# Fitting a helical minibinder to the sheet of S-adenosylmethionine decarboxylase

An exposed β-sheet poses an awkward chemical problem. Its nonpolar side chains lie among hydroxyls, charges and backbone groups, and a binder must cover the former without stranding the latter away from water. The target here, S-adenosylmethionine decarboxylase from the DPANN group, presented such a surface to a minibinder of 86 residues. All structures and binding effects described here were computed, and none was measured.

Target sequence: MKNSWKFGQSCSIDLHGCDHELMKDPAAMKAYVRGLCSEIRMKRYGPTIVERLGKGKYRGYSLMQLIHTSTIIAHFDEKVDRAFIDLISVKEYSPRHVAEFSRKFFRARKARIKSFDRI

Starting binder sequence: GPTVEQLMARFEKAAAEYREVHGGAKPILSEKLLGRVKKTFDGAVKAYAGADPEENPIEVVDLRNKVSMMVKFVRYAVMVEELSNN

Backbone model:
């Protein structure tokens, strides 16, 4: 094991102005995970878990997907049409590529990203 | 760093704690969904079975990341229920 090499990379993506119907569509959320994994050349591990949680203004889907070398979770706020996506991976990926794919998939007006290496 | 067994125990403790405090009489995550999450985690642990943690540090880091994210997912679900019910 090399000293000082990174143990992975975390990326958080906030999407705003998402397509309203997509924020309420669990099949689309599963398709997003399949598409993202293809884009970053990673293989899913186990099922894509999607559950609609909360009531009223907090109502929305939450998603979790284990991936061979990574994990994704996401939360979809269907009342405000926004999404919060977290990816952590021990394999290299481009946070900007992930953010742009995610923005385009959900037809979001804007994506905000934060990323950092785990070392 | 923590062994695979210690990471498993951390996840089980987090799941049990949330089940007791937040999922008791009105669970946000059904026992069925918690079971699916745990089964998925157990599959990931099994995929690393037979690997020496001291010689396979990347696999241990990946498992730690998975535990952290699964705990985060469960905690978000509980928070949403609490906010929904005041």
């Amino acid at each position: 094991m090399k000293n000082s090499w990174k143990f992975g990379q975390s990326c958080s993506i906030d999407l705003h102005g998402c397509d309203h119907e997509l924020m309420k569509d669990p099949a689309a959320m599963k398709a997003y995970v399949r598409g993202l994994c293809s884009e970053i050349r990673m293989k899913r591990y186990g099922p894509t878990i999607v559950e609609r949680l909360g009531k009223g203004k907090y109502r929305g889907y939450s998603l979790m997907q284990l991936i061979h070398t990574s994990t994704i979770i996401a939360h979809f706020d269907e009342k405000v049409d926004r999404a919060f996506i977290d990816l952590i991976s021990v394999k290299e990926y481009s946070p900007r590529h992930v953010a742009e794919f995610s923005r385009k998939f959900f037809r979001a007006r804007k994506a905000r990203i934060k990323s950092f290496d785990r070392i | 760093g923590p062994t695979v067994e210690q990471l498993m125990a951390r996840f089980e403790k987090a799941a049990a704690e949330y089940r007791e405090v937040h999922g008791g009489a009105k669970p946000i995550l059904s026992e069925k969904l918690l079971g699916r999450v745990k089964k998925t985690f157990d599959g990931a642990v099994k995929a690393y079975a037979g690997a020496d943690p001291e010689e396979n540090p990347i696999e241990v880091v990946d498992l730690r990341n998975k535990v952290s994210m699964m705990v985060k997912f469960v905690r978000y679900a509980v928070m949403v229920e609490e906010l929904s019910n005041n």

In the starting model, binder helix 3 lay across the strands, with Met69 and Phe73 both against target Ile73. Helix 2 ran alongside, touching target Tyr45, Ile49, Glu51, Met64 and Leu66. This design served as the first lead.

## The middle of the sheet and its margins

The first mutant put arginine in place of both Phe73 and Ala77 in the binder, and was predicted to weaken binding greatly. Phe73 had rested on target Ser62, Leu63, Met64 and Ile73, while Ala77 had grazed Leu53. The mutant could not be placed reliably on the target. Forcing two charges onto a largely nonpolar patch was a plausible cause, and the starting design was kept.

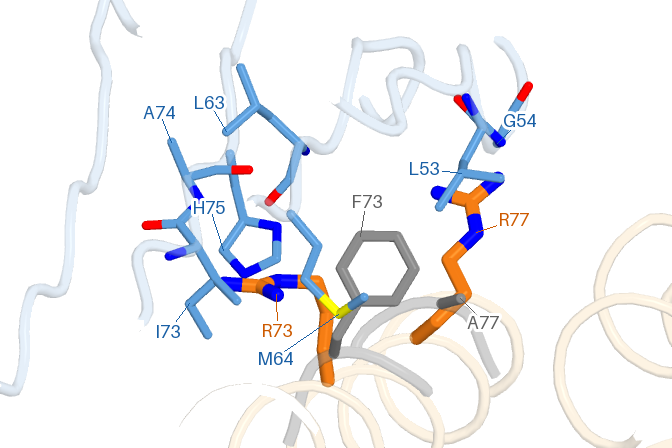
Arginine in place of binder Phe73 and Ala77, laid onto the earlier pose near target Leu53, Met64 and Ile73, with old side chains gray, new ones orange and target residues blue. Dashes in these pictures mark polar contacts in a single prediction; the text goes by what most predictions agree on, which may be fewer bonds.

With glutamine in place of both Arg64 and Tyr76, the binder's modelled association with the target seemed to improve. Position 64 made no lasting contact in either form. Tyr76 had leaned on target His75; Gln76 did not, and binder Val80 now met that histidine. Removing the ring may have let the helix settle differently, though neither change was tested alone. Both glutamines were carried forward.

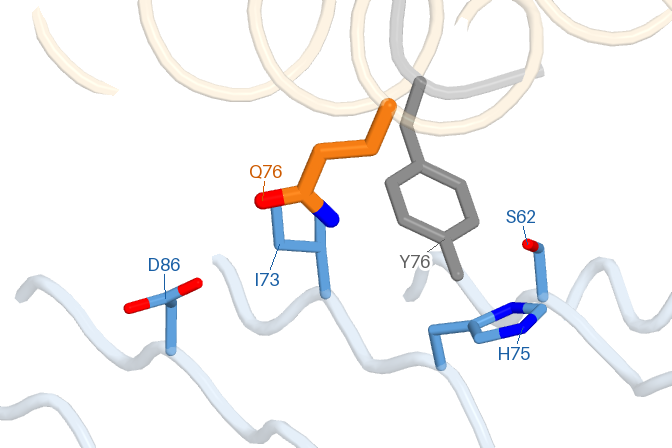
Glutamine in place of binder Tyr76, near target Ser62, Ile73, His75 and Asp86.

Lysine in place of Arg36 and asparagine in place of Asp62, when introduced into the current lead, left predicted binding about where it was. Lys36 stayed on target Ile49 and added a salt bridge to Glu51. Binder residues 62 and 66 both traded hydrogen bonds to the backbone of target Ser70 for bonds to that of His68, which binder Tyr48 released. Gains and losses may have cancelled, and neither change was kept.

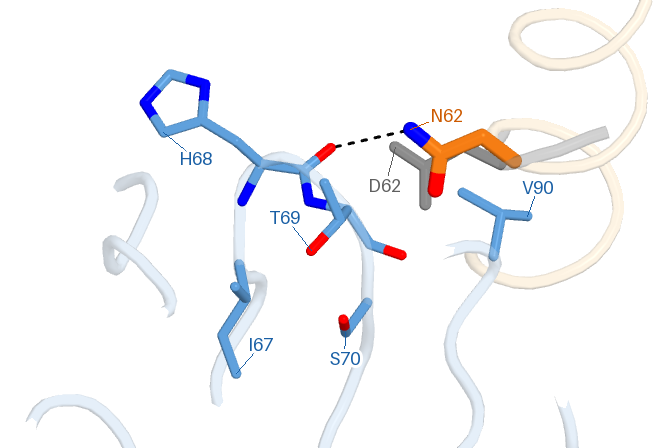
Asparagine in place of binder Asp62, beside target His68, Thr69, Ser70 and Val90.

## Where the helices cross the strands

On the next prediction, histidine in place of binder Lys66 with isoleucine in place of Phe73 made binding much weaker. His66 still reached target Leu66 and Ser70, but exchanged the hydrogen bond to the Ile67 backbone for one to Thr71. The new isoleucine fell short of target Ser62. Both replacements perhaps lacked the reach of the originals, and the pair was discarded.

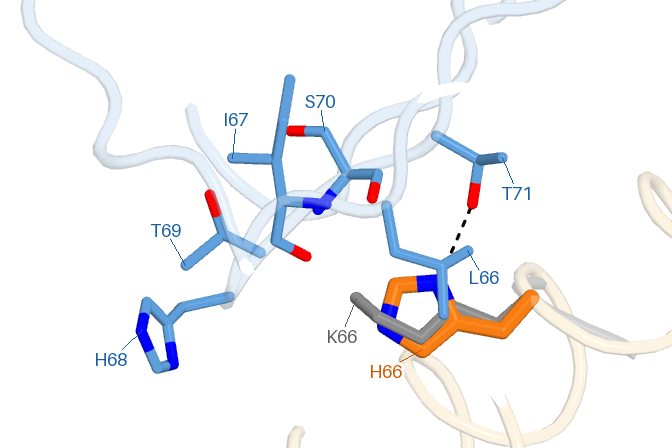
Histidine in place of binder Lys66, beside target Leu66, Ile67, Ser70 and Thr71.

For the mutant with glutamate in place of Arg36, glycine in place of Lys66 and tyrosine in place of Phe73, the computed verdict was strongly detrimental. Tyr73 retained the phenylalanine's partners, but Glu36 only brushed target Ile49. Gly66 lost the bonds to the target backbone at Ile67 and Ser70 and scarcely reached Leu66. Glycine also tends to destabilize helices, making it a reasonable suspect among the three.

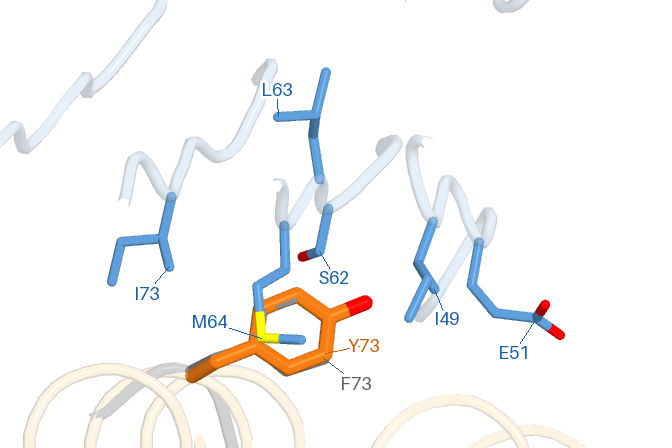
Tyrosine in place of binder Phe73, near target Ser62, Leu63, Met64 and Ile73.

Had tyrosine been adopted in place of Arg36 and serine in place of Ala77, the current lead would have been the better binder by prediction. Tyr36 left target Ile49 for Tyr45, Gly46 and Pro47, while Ser77 only skimmed target Leu53 and Ser62. The ring's new seat may have been a poor exchange, or the small polar serine may have suited the helix less than alanine.

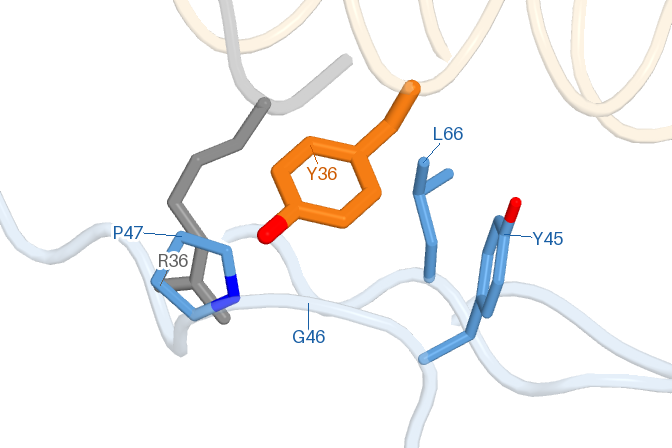
Tyrosine in place of binder Arg36, near target Tyr45, Gly46 and Pro47, with the old binder laid onto the new pose.

Glutamine in place of Met69 and arginine in place of Glu81, both in binder helix 3, sharply weakened modelled binding. The methionine had spread across target Thr71, Ile72, Ile73, Asp86, Leu87 and Ile88, whereas glutamine kept only Thr71, Ile73 and Ile88. Arg81 lost the glutamate's hydrogen bond to the backbone of target Gly54. Burying an amide between isoleucines was probably costly, and new binder contacts with target Leu53 did not compensate.

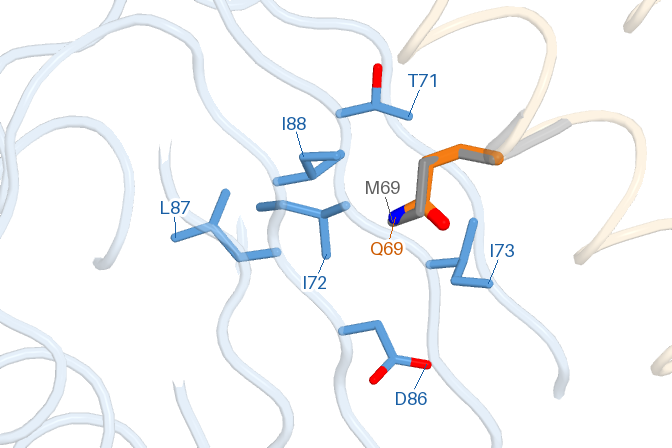
Glutamine in place of binder Met69, among target Thr71, Ile73, Asp86 and Ile88.

With valine in place of both Arg36 and Met69, the binder's predicted association seemed to deteriorate. Val36 still met target Ile49. Val69 touched target Met64, Thr71 and Ile73 but no longer reached the strand bearing Asp86, Leu87 and Ile88. This suggested that position 69 needed length as well as nonpolar character, although two β-branched residues could also have strained the helices.

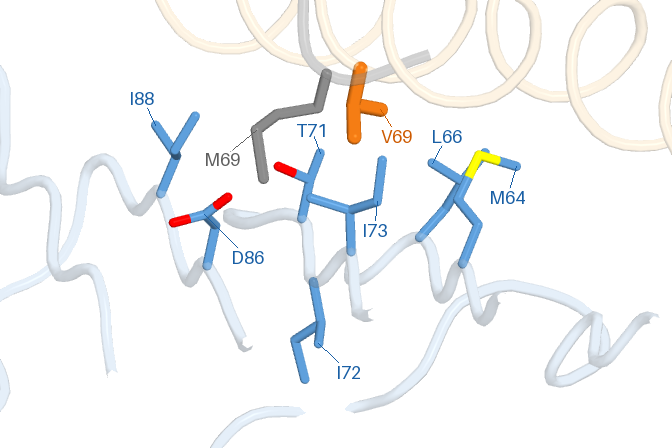
Valine in place of binder Met69, near target Met64, Thr71, Ile73 and Ile88.

Serine in place of Ala47 and methionine in place of Phe73, when built into the current lead, shifted computed binding unfavorably. Ser47 replaced a nonpolar contact with target Tyr45 by a hydrogen bond. Met73 held target Ser62, Met64 and Ile73 but lost Leu63. A flexible chain may have covered this patch less well than a flat ring, so far as the paired change allowed any inference.

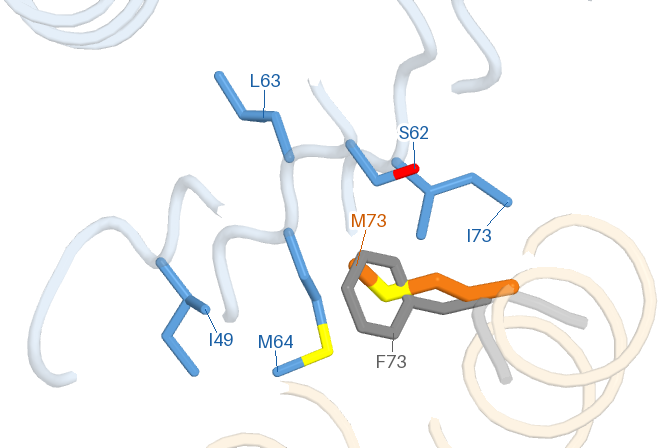
Methionine in place of binder Phe73, near target Ser62, Leu63, Met64 and Ile73.

## Around target Tyr45 and Met64, and across the sheet

According to the prediction, isoleucine in place of binder Val37 with threonine in place of Ala47 made binding little different. Ile37 lay against target Met64 as valine had, and Thr47 formed a hydrogen bond to target Tyr45. A hydroxyl at position 47 thus appeared tolerable, at least in this pairing. The current lead stayed unchanged.

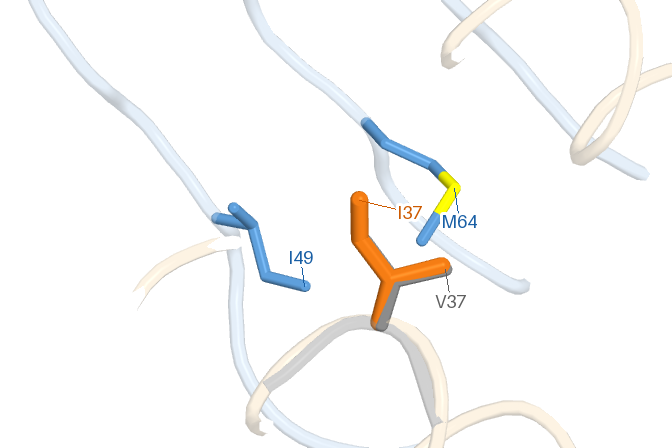
Isoleucine in place of binder Val37, beside target Ile49 and Met64.

The mutant with methionine in place of Tyr48, phenylalanine in place of Val61 and threonine in place of Lys72 was judged detrimental to predicted binding. Met48 gave up the hydrogen bond to the backbone of target His68. Thr72 stayed on target Ile73 but lost the salt bridge to Asp86, and Phe61 kept target Phe7 while trading Val90 for Arg118. Any of these losses could have contributed.

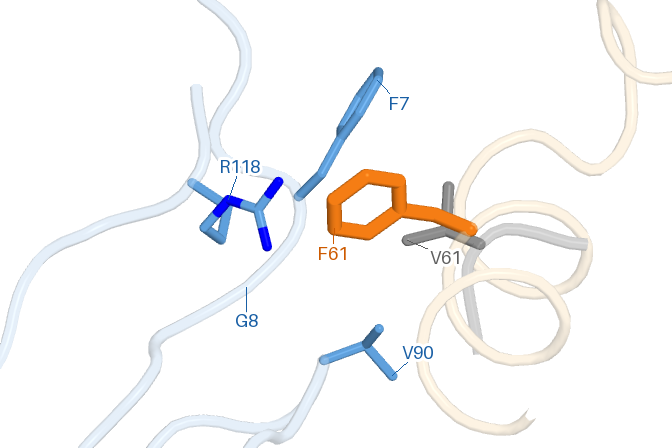
Phenylalanine in place of binder Val61, near target Phe7, Val90 and Arg118.

Once aspartate stood in place of Gly43 and leucine in place of Met70, the current lead was predicted to be outperformed by a wide margin. The contacts did little to explain this. Residue 43 kept its backbone hydrogen bond to target Tyr45, and residue 70 remained on target Met64. Elsewhere, binder Pro2 gained target Phe7 and binder Val37 lost Met64. Replacing a helical glycine and a flexible methionine might have steadied the binder. Both changes were carried forward.

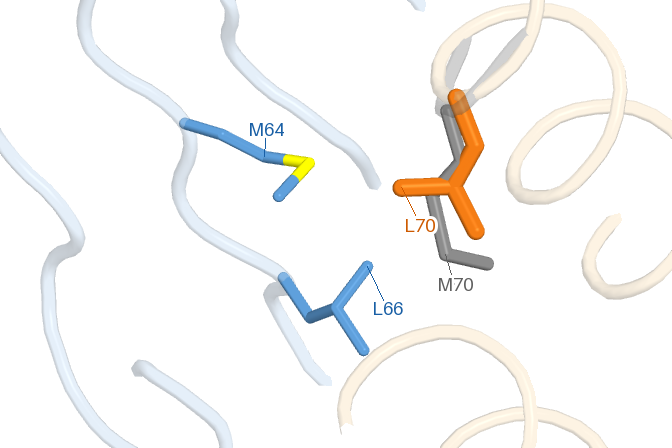
Leucine in place of binder Met70, beside target Met64 and Leu66.

## The loop at target His68 and the adjoining strands

Tryptophan in place of Leu33, asparagine in place of Asp62 and aspartate in place of Glu81 in the binder greatly weakened computed binding. Residue 33 moved from target Glu51 to Ile49, which binder Arg36 relinquished. The shorter Asp81 lost the bond to the backbone of target Gly54, while Asn62 again bonded to that of His68. Since asparagine had appeared in a neutral mutant, suspicion fell more on its companions.

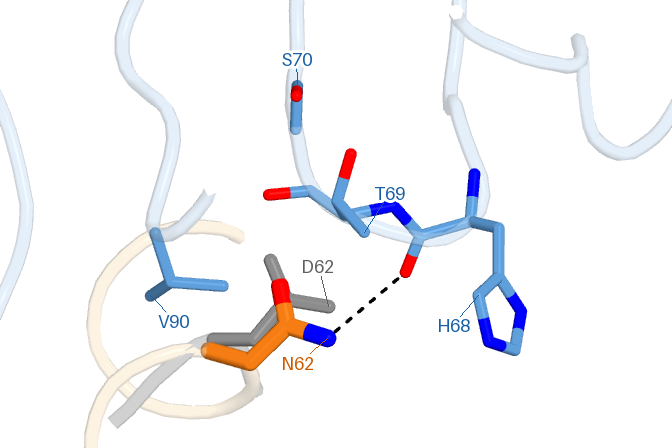
Asparagine in place of binder Asp62, near target His68, Thr69, Ser70 and Val90.

With isoleucine in place of binder Met69 and methionine in place of Phe73, the modelled association seemed to deteriorate severely. Ile69 lost target Ile72 and Leu87, and Met73 lost target Ser62 and Leu63. Binder Asp43 and Ala47 also let go of target Tyr45. Both replacements were hydrophobic, so the likelier problem was their shape.

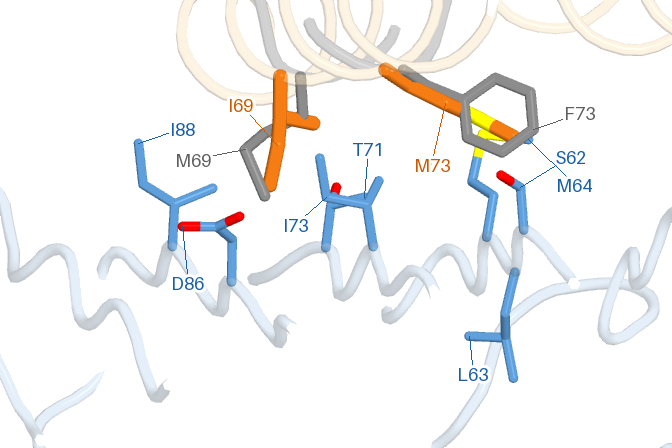
Isoleucine in place of binder Met69 and methionine in place of Phe73, near target Met64, Thr71, Ile73 and Ile88.

Alanine in place of Thr40, isoleucine in place of Ala47 and asparagine in place of Asp62, when put into the current lead, shifted predicted binding favorably. Ala40 kept target Leu66 but left Met64, and the larger Ile47 spanned target Tyr45 and His68. Binder Asn62 and Lys66 bonded to the backbone of target His68 instead of Ser70, while binder Asp43 now rested against Tyr45 without its hydrogen bond. Fuller coverage of these loops may have helped, although no change was isolated. All three were carried forward.

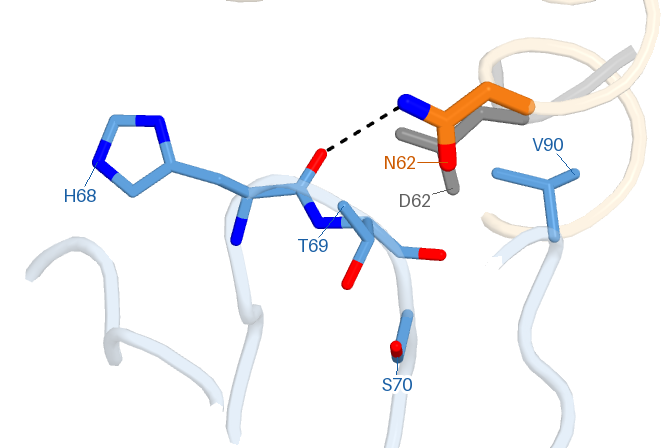
Asparagine in place of binder Asp62, shown with target His68, Thr69, Ser70 and Val90.

## The corner at target Phe7 and Val90

As modelled, alanine in place of binder Ile58 with glutamine in place of Asn62 made binding weaker. Ile58 had covered target Phe7 and Val90, neither of which alanine steadily reached. Gln62 kept Val90 but lost target Thr69 and the His68 backbone bond, and binder Leu7 came away from Phe7. One side chain was perhaps too short and the other too long.

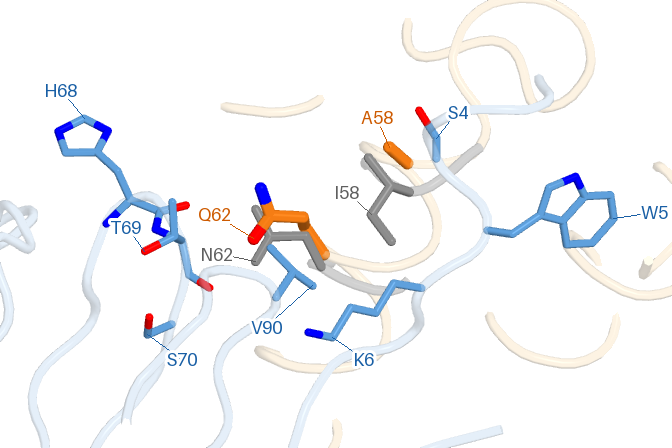
Glutamine in place of binder Asn62 and alanine in place of Ile58, near target Trp5, His68, Thr69 and Val90.

For methionine in place of binder Arg10, valine in place of Ile58 and tyrosine in place of Asn65, the predicted effect was detrimental. Tyr65 kept target Ile88, added Val90 and Arg118, and bonded to the Phe7 backbone. However, binder residues 7, 10 and 58 all lost target Phe7, and binder Pro2 left target Trp5. Uncovering this aromatic corner may have outweighed the tyrosine's new contacts, and the current lead was retained.

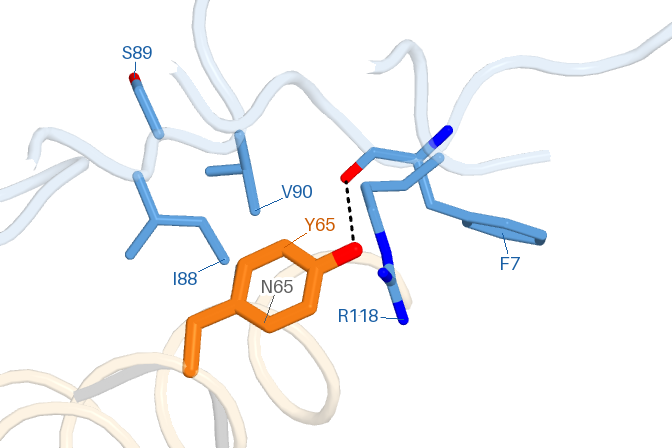
Tyrosine in place of binder Asn65, near target Phe7, Ile88, Val90 and Arg118.

## The whole interface

The best design overall differed from the start by Ala40, Asp43, Ile47, Asn62, Gln64, Leu70 and Gln76. It was predicted to bind far better than the starting design, and its interface was modelled with confidence.

Final binder sequence: GPTVEQLMARFEKAAAEYREVHGGAKPILSEKLLGRVKKAFDDAVKIYAGADPEENPIEVVNLQNKVSMLVKFVRQAVMVEELSNN

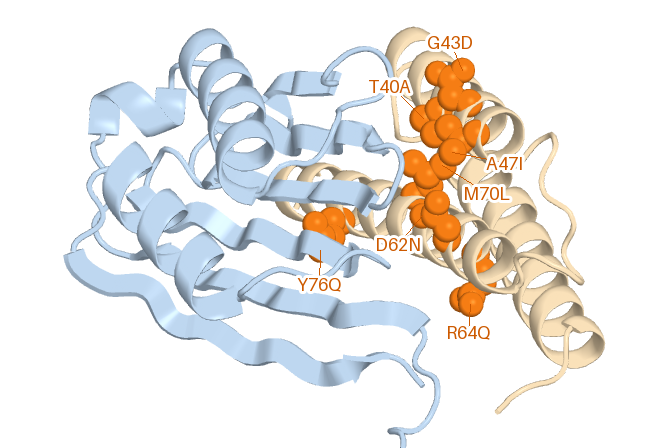
The final complex, with the target pale blue, the binder pale orange and side chains that differ from the start shown as orange spheres.

The predictions favored a binder that covered the middle of the sheet with a long, unbranched methionine at 69 and a flat phenylalanine at 73, with leucine at 70 against target Met64. Around that core they favored polar groups with the reach to meet their partners: binder Asn62 and Lys66 to the target backbone around His68, Lys72 to target Asp86, and Glu81 to the backbone of target Gly54. At the margins they favored isoleucine at binder 47 against target Tyr45 and His68, and binder Ile58 and Val61 over target Phe7 and Val90, backed by helix 1.

Because every mutant combined changes, these preferences remained inferences. The predictions argued against charged, polar or β-branched replacements at binder positions 69 and 73, against glycine within the contacting helices, and against shortening the side chains that reached the target's backbone or its aromatic corner.